The binder covers a largely hydrophobic, helical surface on an EF-hand domain-containing protein from Umbelopsis, with charged residues around its rim. It is a 90-residue minibinder whose second helix lies along this surface, while both of its helices also reach the target's N-terminal helix and C-terminal tail.

Target sequence: MAMAHQPLNEFEIEEARECFKTLDPESKGVTATELMEAMRALGKIYSDEDVQRMISSADKHGKGRVDFQDFLALLENQKAKGSHEAAFVEVFEAMDSDKDGSITVQDIANYMASRGERMPEEEIKEMVHAADVSGDGRVNYEEFVKILTPSRINTTTFL

Starting binder: MSEEEMEEAAEEALRELEEEEEELTEEYEEFMEEINEMLEELAEEGGEAARELKRALKLLRFRAFLLYVVYEYEIDAEIPRVRRYRRRRQ

Predicted structure:
Amino acid sequence: MAMAHQPLNEFEIEEARECFKTLDPESKGVTATELMEAMRALGKIYSDEDVQRMISSADKHGKGRVDFQDFLALLENQKAKGSHEAAFVEVFEAMDSDKDGSITVQDIANYMASRGERMPEEEIKEMVHAADVSGDGRVNYEEFVKILTPSRINTTTFL
Amino acid sequence: MSEEEMEEAAEEALRELEEEEEELTEEYEEFMEEINEMLEELAEEGGEAARELKRALKLLRFRAFLLYVVYEYEIDAEIPRVRRYRRRRQ
């Protein structure tokens, strides 16, 4: 089954309320531009396209505006999905020591060692080979995300 | 919400994040221990079925490590943010 879903805690709700009052002092709802500003202020990183999709899904009245209750629902939904994209980017960039947009077997080995995990380089090569659609012995960001896309996480975080 | 109530909410949020990180680490360590024990039991096994099972277990171990790093990063990014918010209020 899916991982446990946590509702917004009291701190998160009040943080969102302060942000929303700043952007919508007249309680008319926020526009897409204001929603992007609110998400950024809360430390959420989304593309303009993602924010537009959020607006479309939350704008139940077709006015191009999101009220506070809809804003809270968006935040809870994003919390349930997690901020995986931002974390994937940061972890990938941490592994990509020369910043050339791909990671090598050695980059992965070095990163694992820095985290206290030791895996023989030959095993890392096997795992990279399984993920390496291009066949060049390196892992780009899209291939990295595919390694992390679990097919069976039903009862525990790691299965 | 009063300043005192907000401080209490921030402290509770920090405790929850720290508990989440501890639970994640415990689950990761238990999963890895189970995988490593299975690989040790299979270390002397030959044949294609044993080799395929060992390969699958190694893949699960590798994916679990990467997922742990990603989830730990997500939790670690939130802790300083909550702490900084509390300080701004003071």

Every structure and binding outcome here is computed, not measured. Each round modifies the best design so far, the incumbent.

## Round 1: R61G, L67S, Y68E

The variant with R61G, L67S and Y68E is predicted to bind far worse and is dropped. In the starting second helix, R61 forms a salt bridge with target E123, L67 rests against target L148 and F158, and Y68 also meets F158. The variant cannot be placed reliably, so its contacts are unknown. Lost packing and a helix-loosening glycine are both plausible causes.

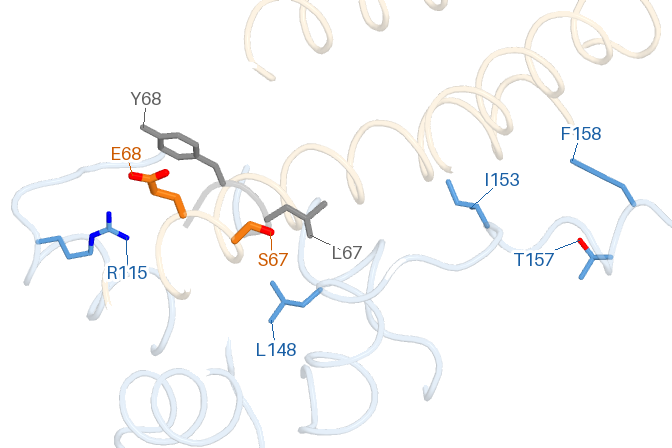
L67S and Y68E near target L148 and F158, with old side chains gray, new ones orange and target residues blue. The close-ups each come from a single predicted structure, whose polar contacts are dashed; some don't hold up in repeat predictions, and the text doesn't count them.

## Round 2: L66F

The binder bearing L66F is predicted to engage the target more tightly, and it becomes the incumbent. Leucine at this second-helix position reaches only target F144 and L148. Phenylalanine keeps both and adds V91, M95, I108, Y111 and M112, suggesting that the larger ring fills a hydrophobic pocket that leucine leaves partly empty. Next door, binder L67 moves from target L148 to F88.

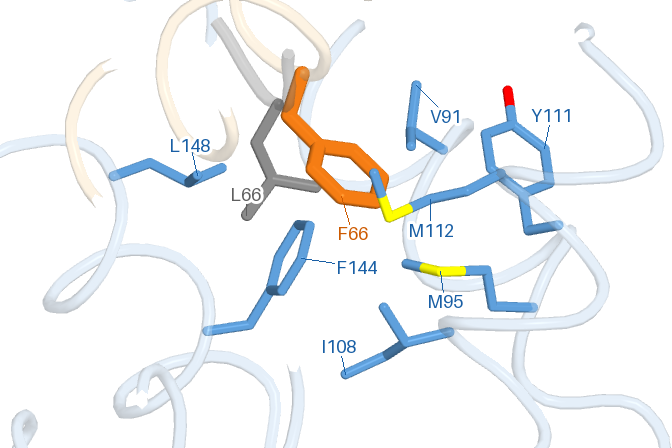
L66F among target V91, M95, I108, Y111, M112, F144 and L148.

## Round 3: M6R, E23Y, F65V

With M6R, E23Y and F65V, predicted affinity falls far below the incumbent's. In the first helix, R6 gives up methionine's packing against target F11 and E14 and only grazes E18, while Y23 finds a new contact with target M3. In the second, V65 keeps target M112 and E117 but loses Y111 and R115. Thinner packing at two sites probably outweighs the gain, though the effects cannot be separated.

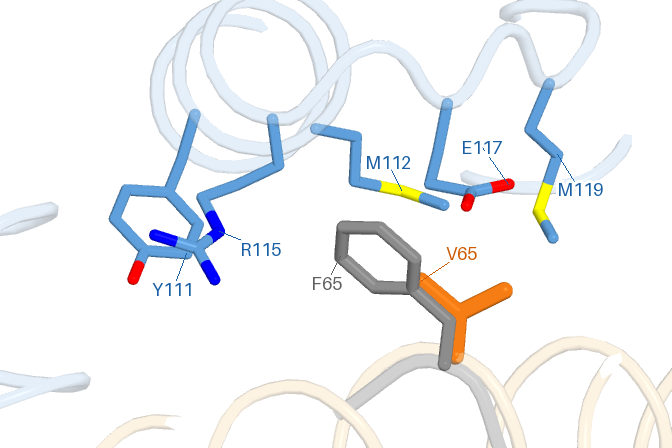
F65V beside target Y111, M112, R115 and E117.

## Round 4: E27L, R63K, F65Y

Against the incumbent, E27L, R63K and F65Y together lose on predicted binding. Binder position 27 had little contact to give up. R63, however, hydrogen-bonds to the backbone of target I147 and lies against L148 and P150, whereas lysine merely brushes I147 and L148. Y65 loses target Y111 and R115 just as valine did, so an aromatic ring alone may not be enough there.

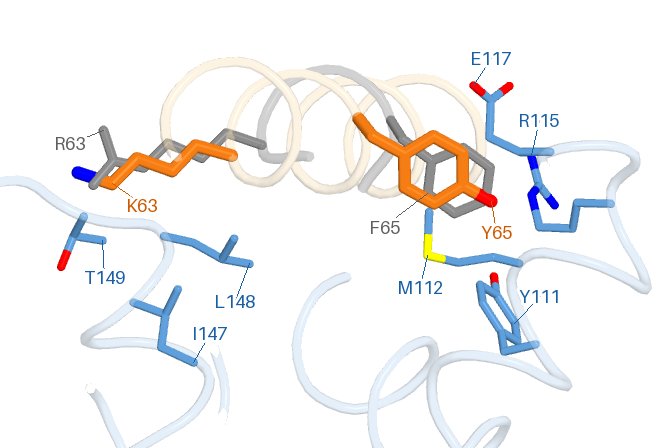
F65Y and R63K with target Y111, M112, R115, E117, I147 and L148.

## Round 5: A13D, F66M, E72Q

For A13D, F66M and E72Q, computed binding is much lower. D13 loses alanine's contact with target F11, and M66 retains only M95, F144 and L148 of the target pocket. Q72 replaces a salt bridge to target R115 with a hydrogen bond to E117. The whole binder also shifts, so a less well-filled pocket is only one possible cause.

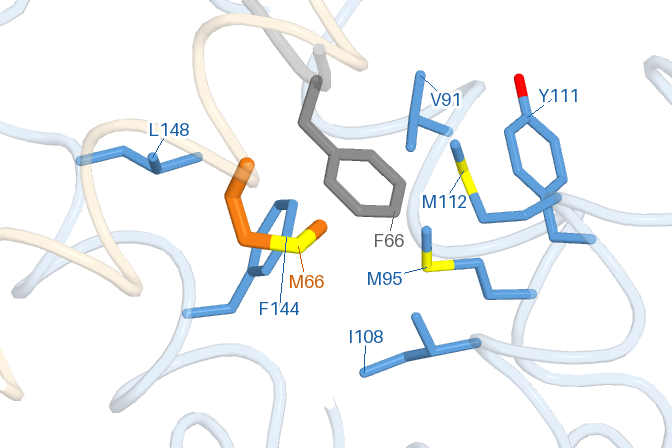
F66M among target V91, M95, I108, Y111, M112, F144 and L148.

## Round 6: F31W

The F31W variant brings no predicted gain or loss and is not kept. This first-helix residue exchanges target F158 for its neighbour L159, apparently an even trade of hydrophobic contacts on the tail.

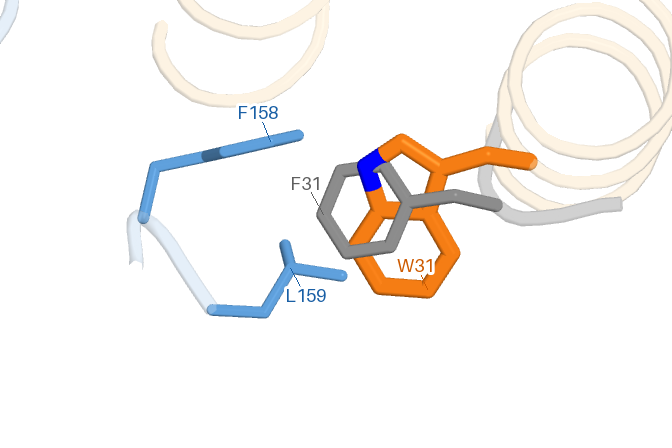
F31W beside target F158 and L159.

## Round 7: E16D, Y28F, V70M

The binder bearing E16D, Y28F and V70M is expected to hold the target less tightly than the incumbent does. D16 loses a marginal contact with target N9, and F28 lets go of target F158. M70 leaves target H84 but adds V91, F144 and L148, while binder L67 loses target F88. Methionine may crowd a pocket that binder F66 already occupies, although the lost tail contact could matter as much.

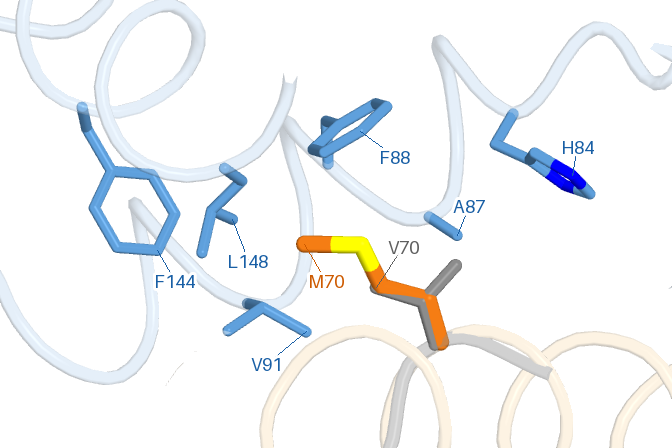
V70M with target H84, A87, F88, V91, F144 and L148.

## Round 8: A10L

With A10L, predicted affinity does not depart from the incumbent's, so alanine stays. Both side chains touch target F11 from the first helix, but with leucine present binder M6 loses that ring. The extra bulk seems only to redistribute the packing.

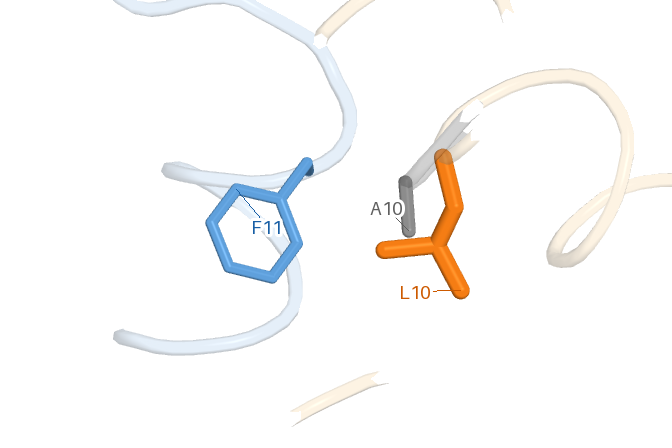
A10L next to target F11.

## Round 9: E72D, E74D, Y85F

Against the incumbent, E72D, E74D and Y85F lose heavily on modelled binding. Aspartate keeps the charge but is one methylene shorter: D72 no longer reaches target R115, and D74 holds its hydrogen bond to target H84 but loses A87. Near the binder's C-terminus, F85 still lies against target F11 and E15 but cannot hydrogen-bond to E18. Even conservative substitutions can be costly together.

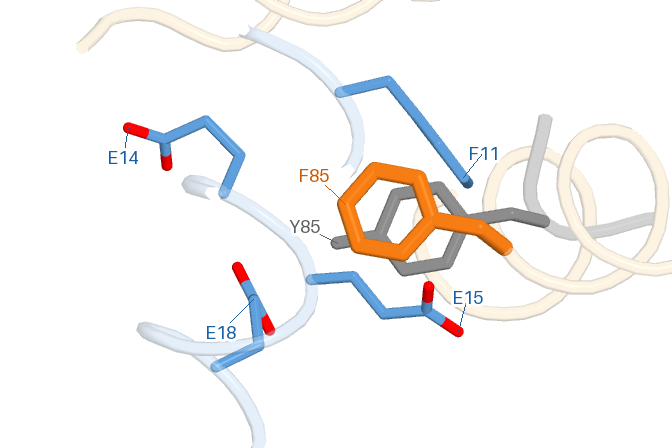
Y85F near target F11, E14, E15 and E18.

## Round 10: E72G

For E72G alone, predicted binding is much lower. Glycine removes the carboxylate that pairs with target R115, and the variant has no dependable placement on the target. Glycine may also destabilize the second helix, so the salt bridge need not be the whole explanation.

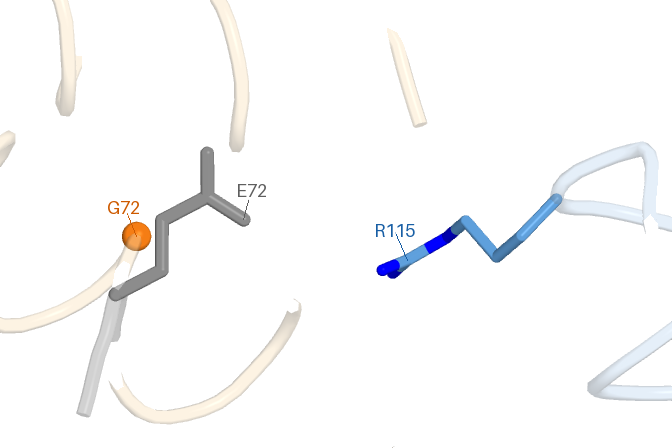
E72G opposite target R115.

## Round 11: K58Y, L59Y, L67M

The variant with K58Y, L59Y and L67M is predicted to bind better and becomes the incumbent, with L66F carried along. Y58 gives up lysine's salt bridge to target E123 but spreads over M119, P120 and E123. Y59 keeps leucine's contact with target M127 and adds a hydrogen bond to the I147 backbone. M67 retains target F88 and releases F158.

Tyrosine plausibly suits this partly polar rim, though no single substitution can take the credit. Binder E72 also loses its salt bridge to target R115, so that pairing appears dispensable here.

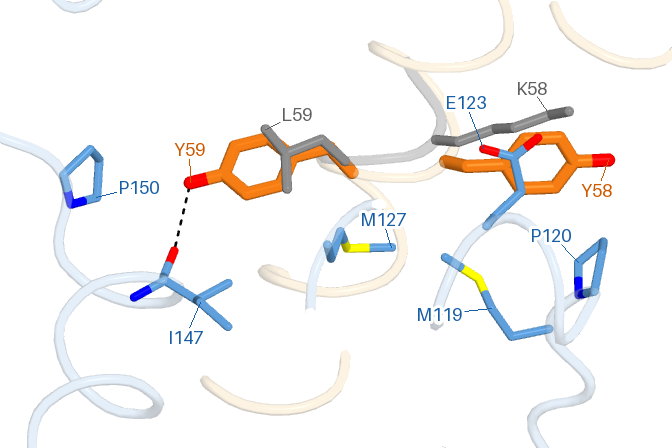
K58Y and L59Y with target M119, P120, E123, M127 and I147.

## Round 12: E8R

The binder bearing E8R is modelled as engaging the target about as tightly as the incumbent, which stays. Neither side chain makes a lasting target contact from this first-helix position, which probably explains why reversing the charge matters so little.

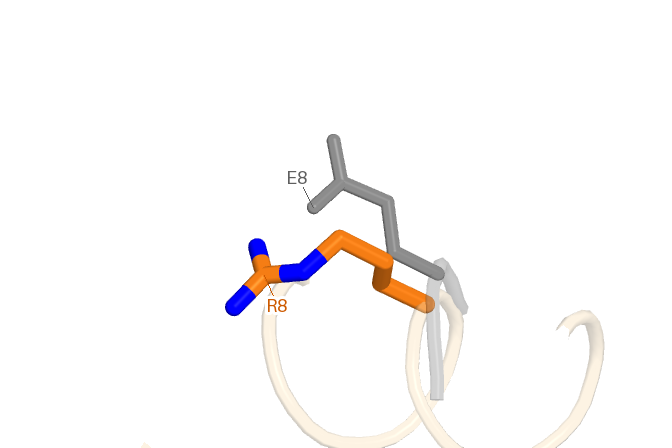
E8R, with no target residue close enough to draw.

## Round 13: E27Y, F65V, Y71Q

With E27Y, F65V and Y71Q, predicted affinity declines. Y27 gains target F158 and L159, and Q71 leaves target H84 for F158. V65 again loses target Y111, while neighbouring F66 loses target I108. Added tail contacts and a restored bridge from binder E72 to target R115 seem not to offset poorer central packing.

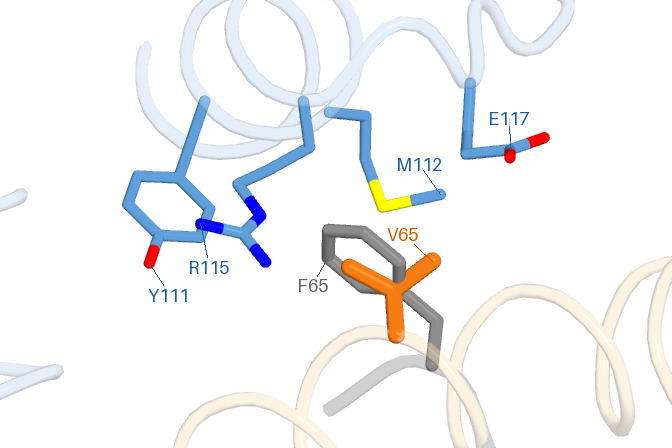
F65V with target Y111, M112, R115 and E117.

## Round 14: Y85F

Against the incumbent, Y85F alone roughly ties on predicted binding and is not kept. In this background the tyrosine touches only target F11, so there is no hydrogen bond to the target to lose. Phenylalanine keeps that contact and adds E15 and E18, to no evident benefit.

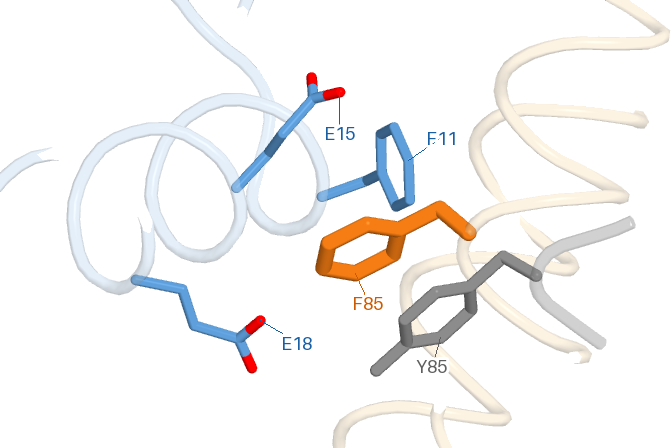
Y85F beside target F11, E15 and E18.

## Round 15: R55K

For R55K, computed binding is steady, and arginine stays. From the second helix, arginine forms a salt bridge with target E123 and leans on E126, whereas lysine pairs with E126 directly. Either positive side chain appears to serve this acidic patch.

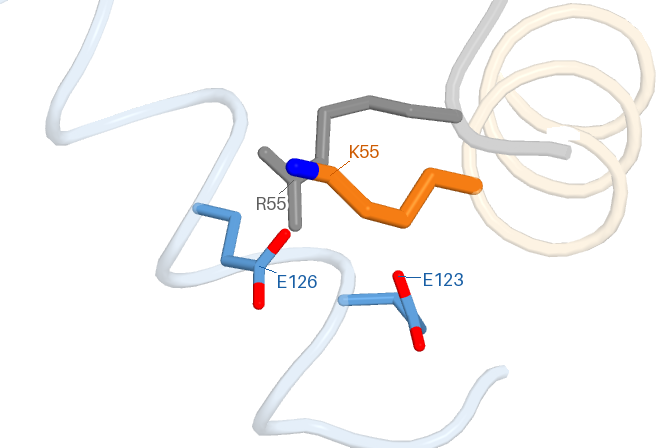
R55K facing target E123 and E126.

## Round 16: A10K, E16D, E74D

The variant with A10K, E16D and E74D shows no real change in predicted binding and is set aside. K10 still rests on target F11, D16 loses a faint touch on target N9, and D74 keeps its hydrogen bond to target H84 while losing A87. With Y85F also tolerated, suspicion for round 9 falls on E72D, although the incumbent has changed since then.

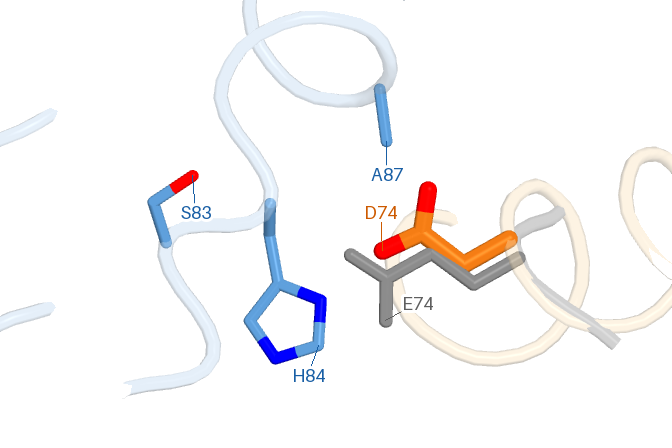
E74D near target S83, H84 and A87.

## Round 17: A56S

The binder bearing A56S is predicted to hold the target about as tightly as the incumbent and does not replace it. Neither residue makes a consistent target contact from this second-helix position, so the added hydroxyl presumably has little to offer.

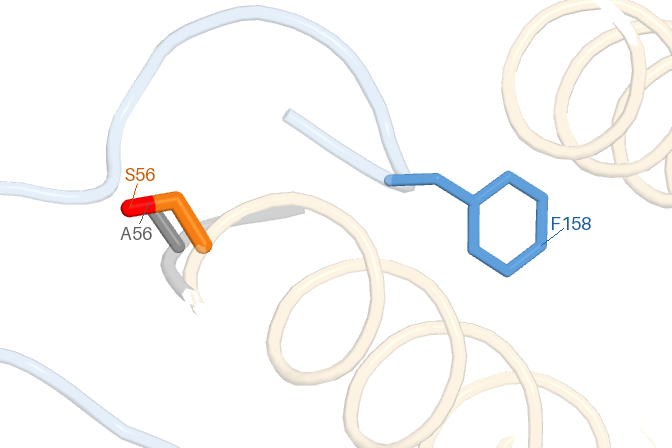
A56S, with target F158 drawn.

## The overall best

The best design is the round 11 incumbent, carrying K58Y, L59Y, L66F and L67M. It is predicted to bind far better than the starting binder, and its interface is modelled with confidence.

Final binder: MSEEEMEEAAEEALRELEEEEEELTEEYEEFMEEINEMLEELAEEGGEAARELKRALYYLRFRAFFMYVVYEYEIDAEIPRVRRYRRRRQ

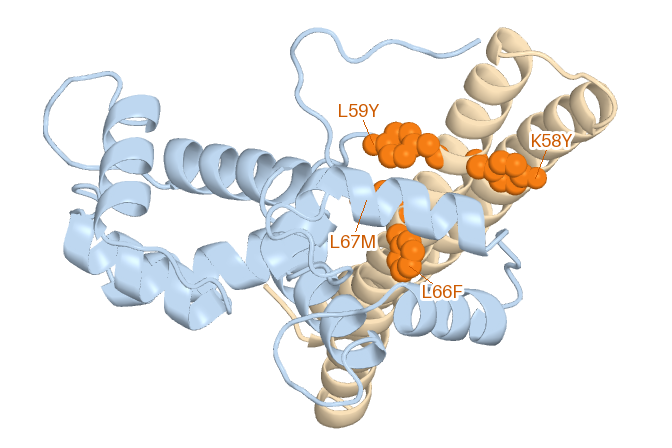
The final complex, with the target pale blue, the binder pale orange and side chains that differ from the start as orange spheres.

## What this target wants

The predictions favor a helix that fills the target's hydrophobic pocket. The clearest preference is for phenylalanine at binder position 66, between target V91, M95, I108, Y111, M112, F144 and L148. Binder F62 packs broadly alongside it, though it was never varied, and F65 covers target Y111 and R115. At the rim, binder Y58 and Y59 are favored as a set with M67, the tyrosines supplying ring packing and a backbone hydrogen bond.

Around this core, the favored binder has a positive residue at 55 facing target E123 and E126, arginine at 63 reaching the target backbone, a compact valine at 70, glutamate at 72, and an acidic residue at 74 for target H84.

The predictions argue against glycine at binder position 72. Less certainly, because these came in combinations, they also disfavor valine or tyrosine at 65, methionine at 66 or 70, and stripping the bulky side chains from 61, 67 and 68. The single substitutions tried away from the interface, or facing the target's N-terminal helix and tail, leave predicted binding about where it was.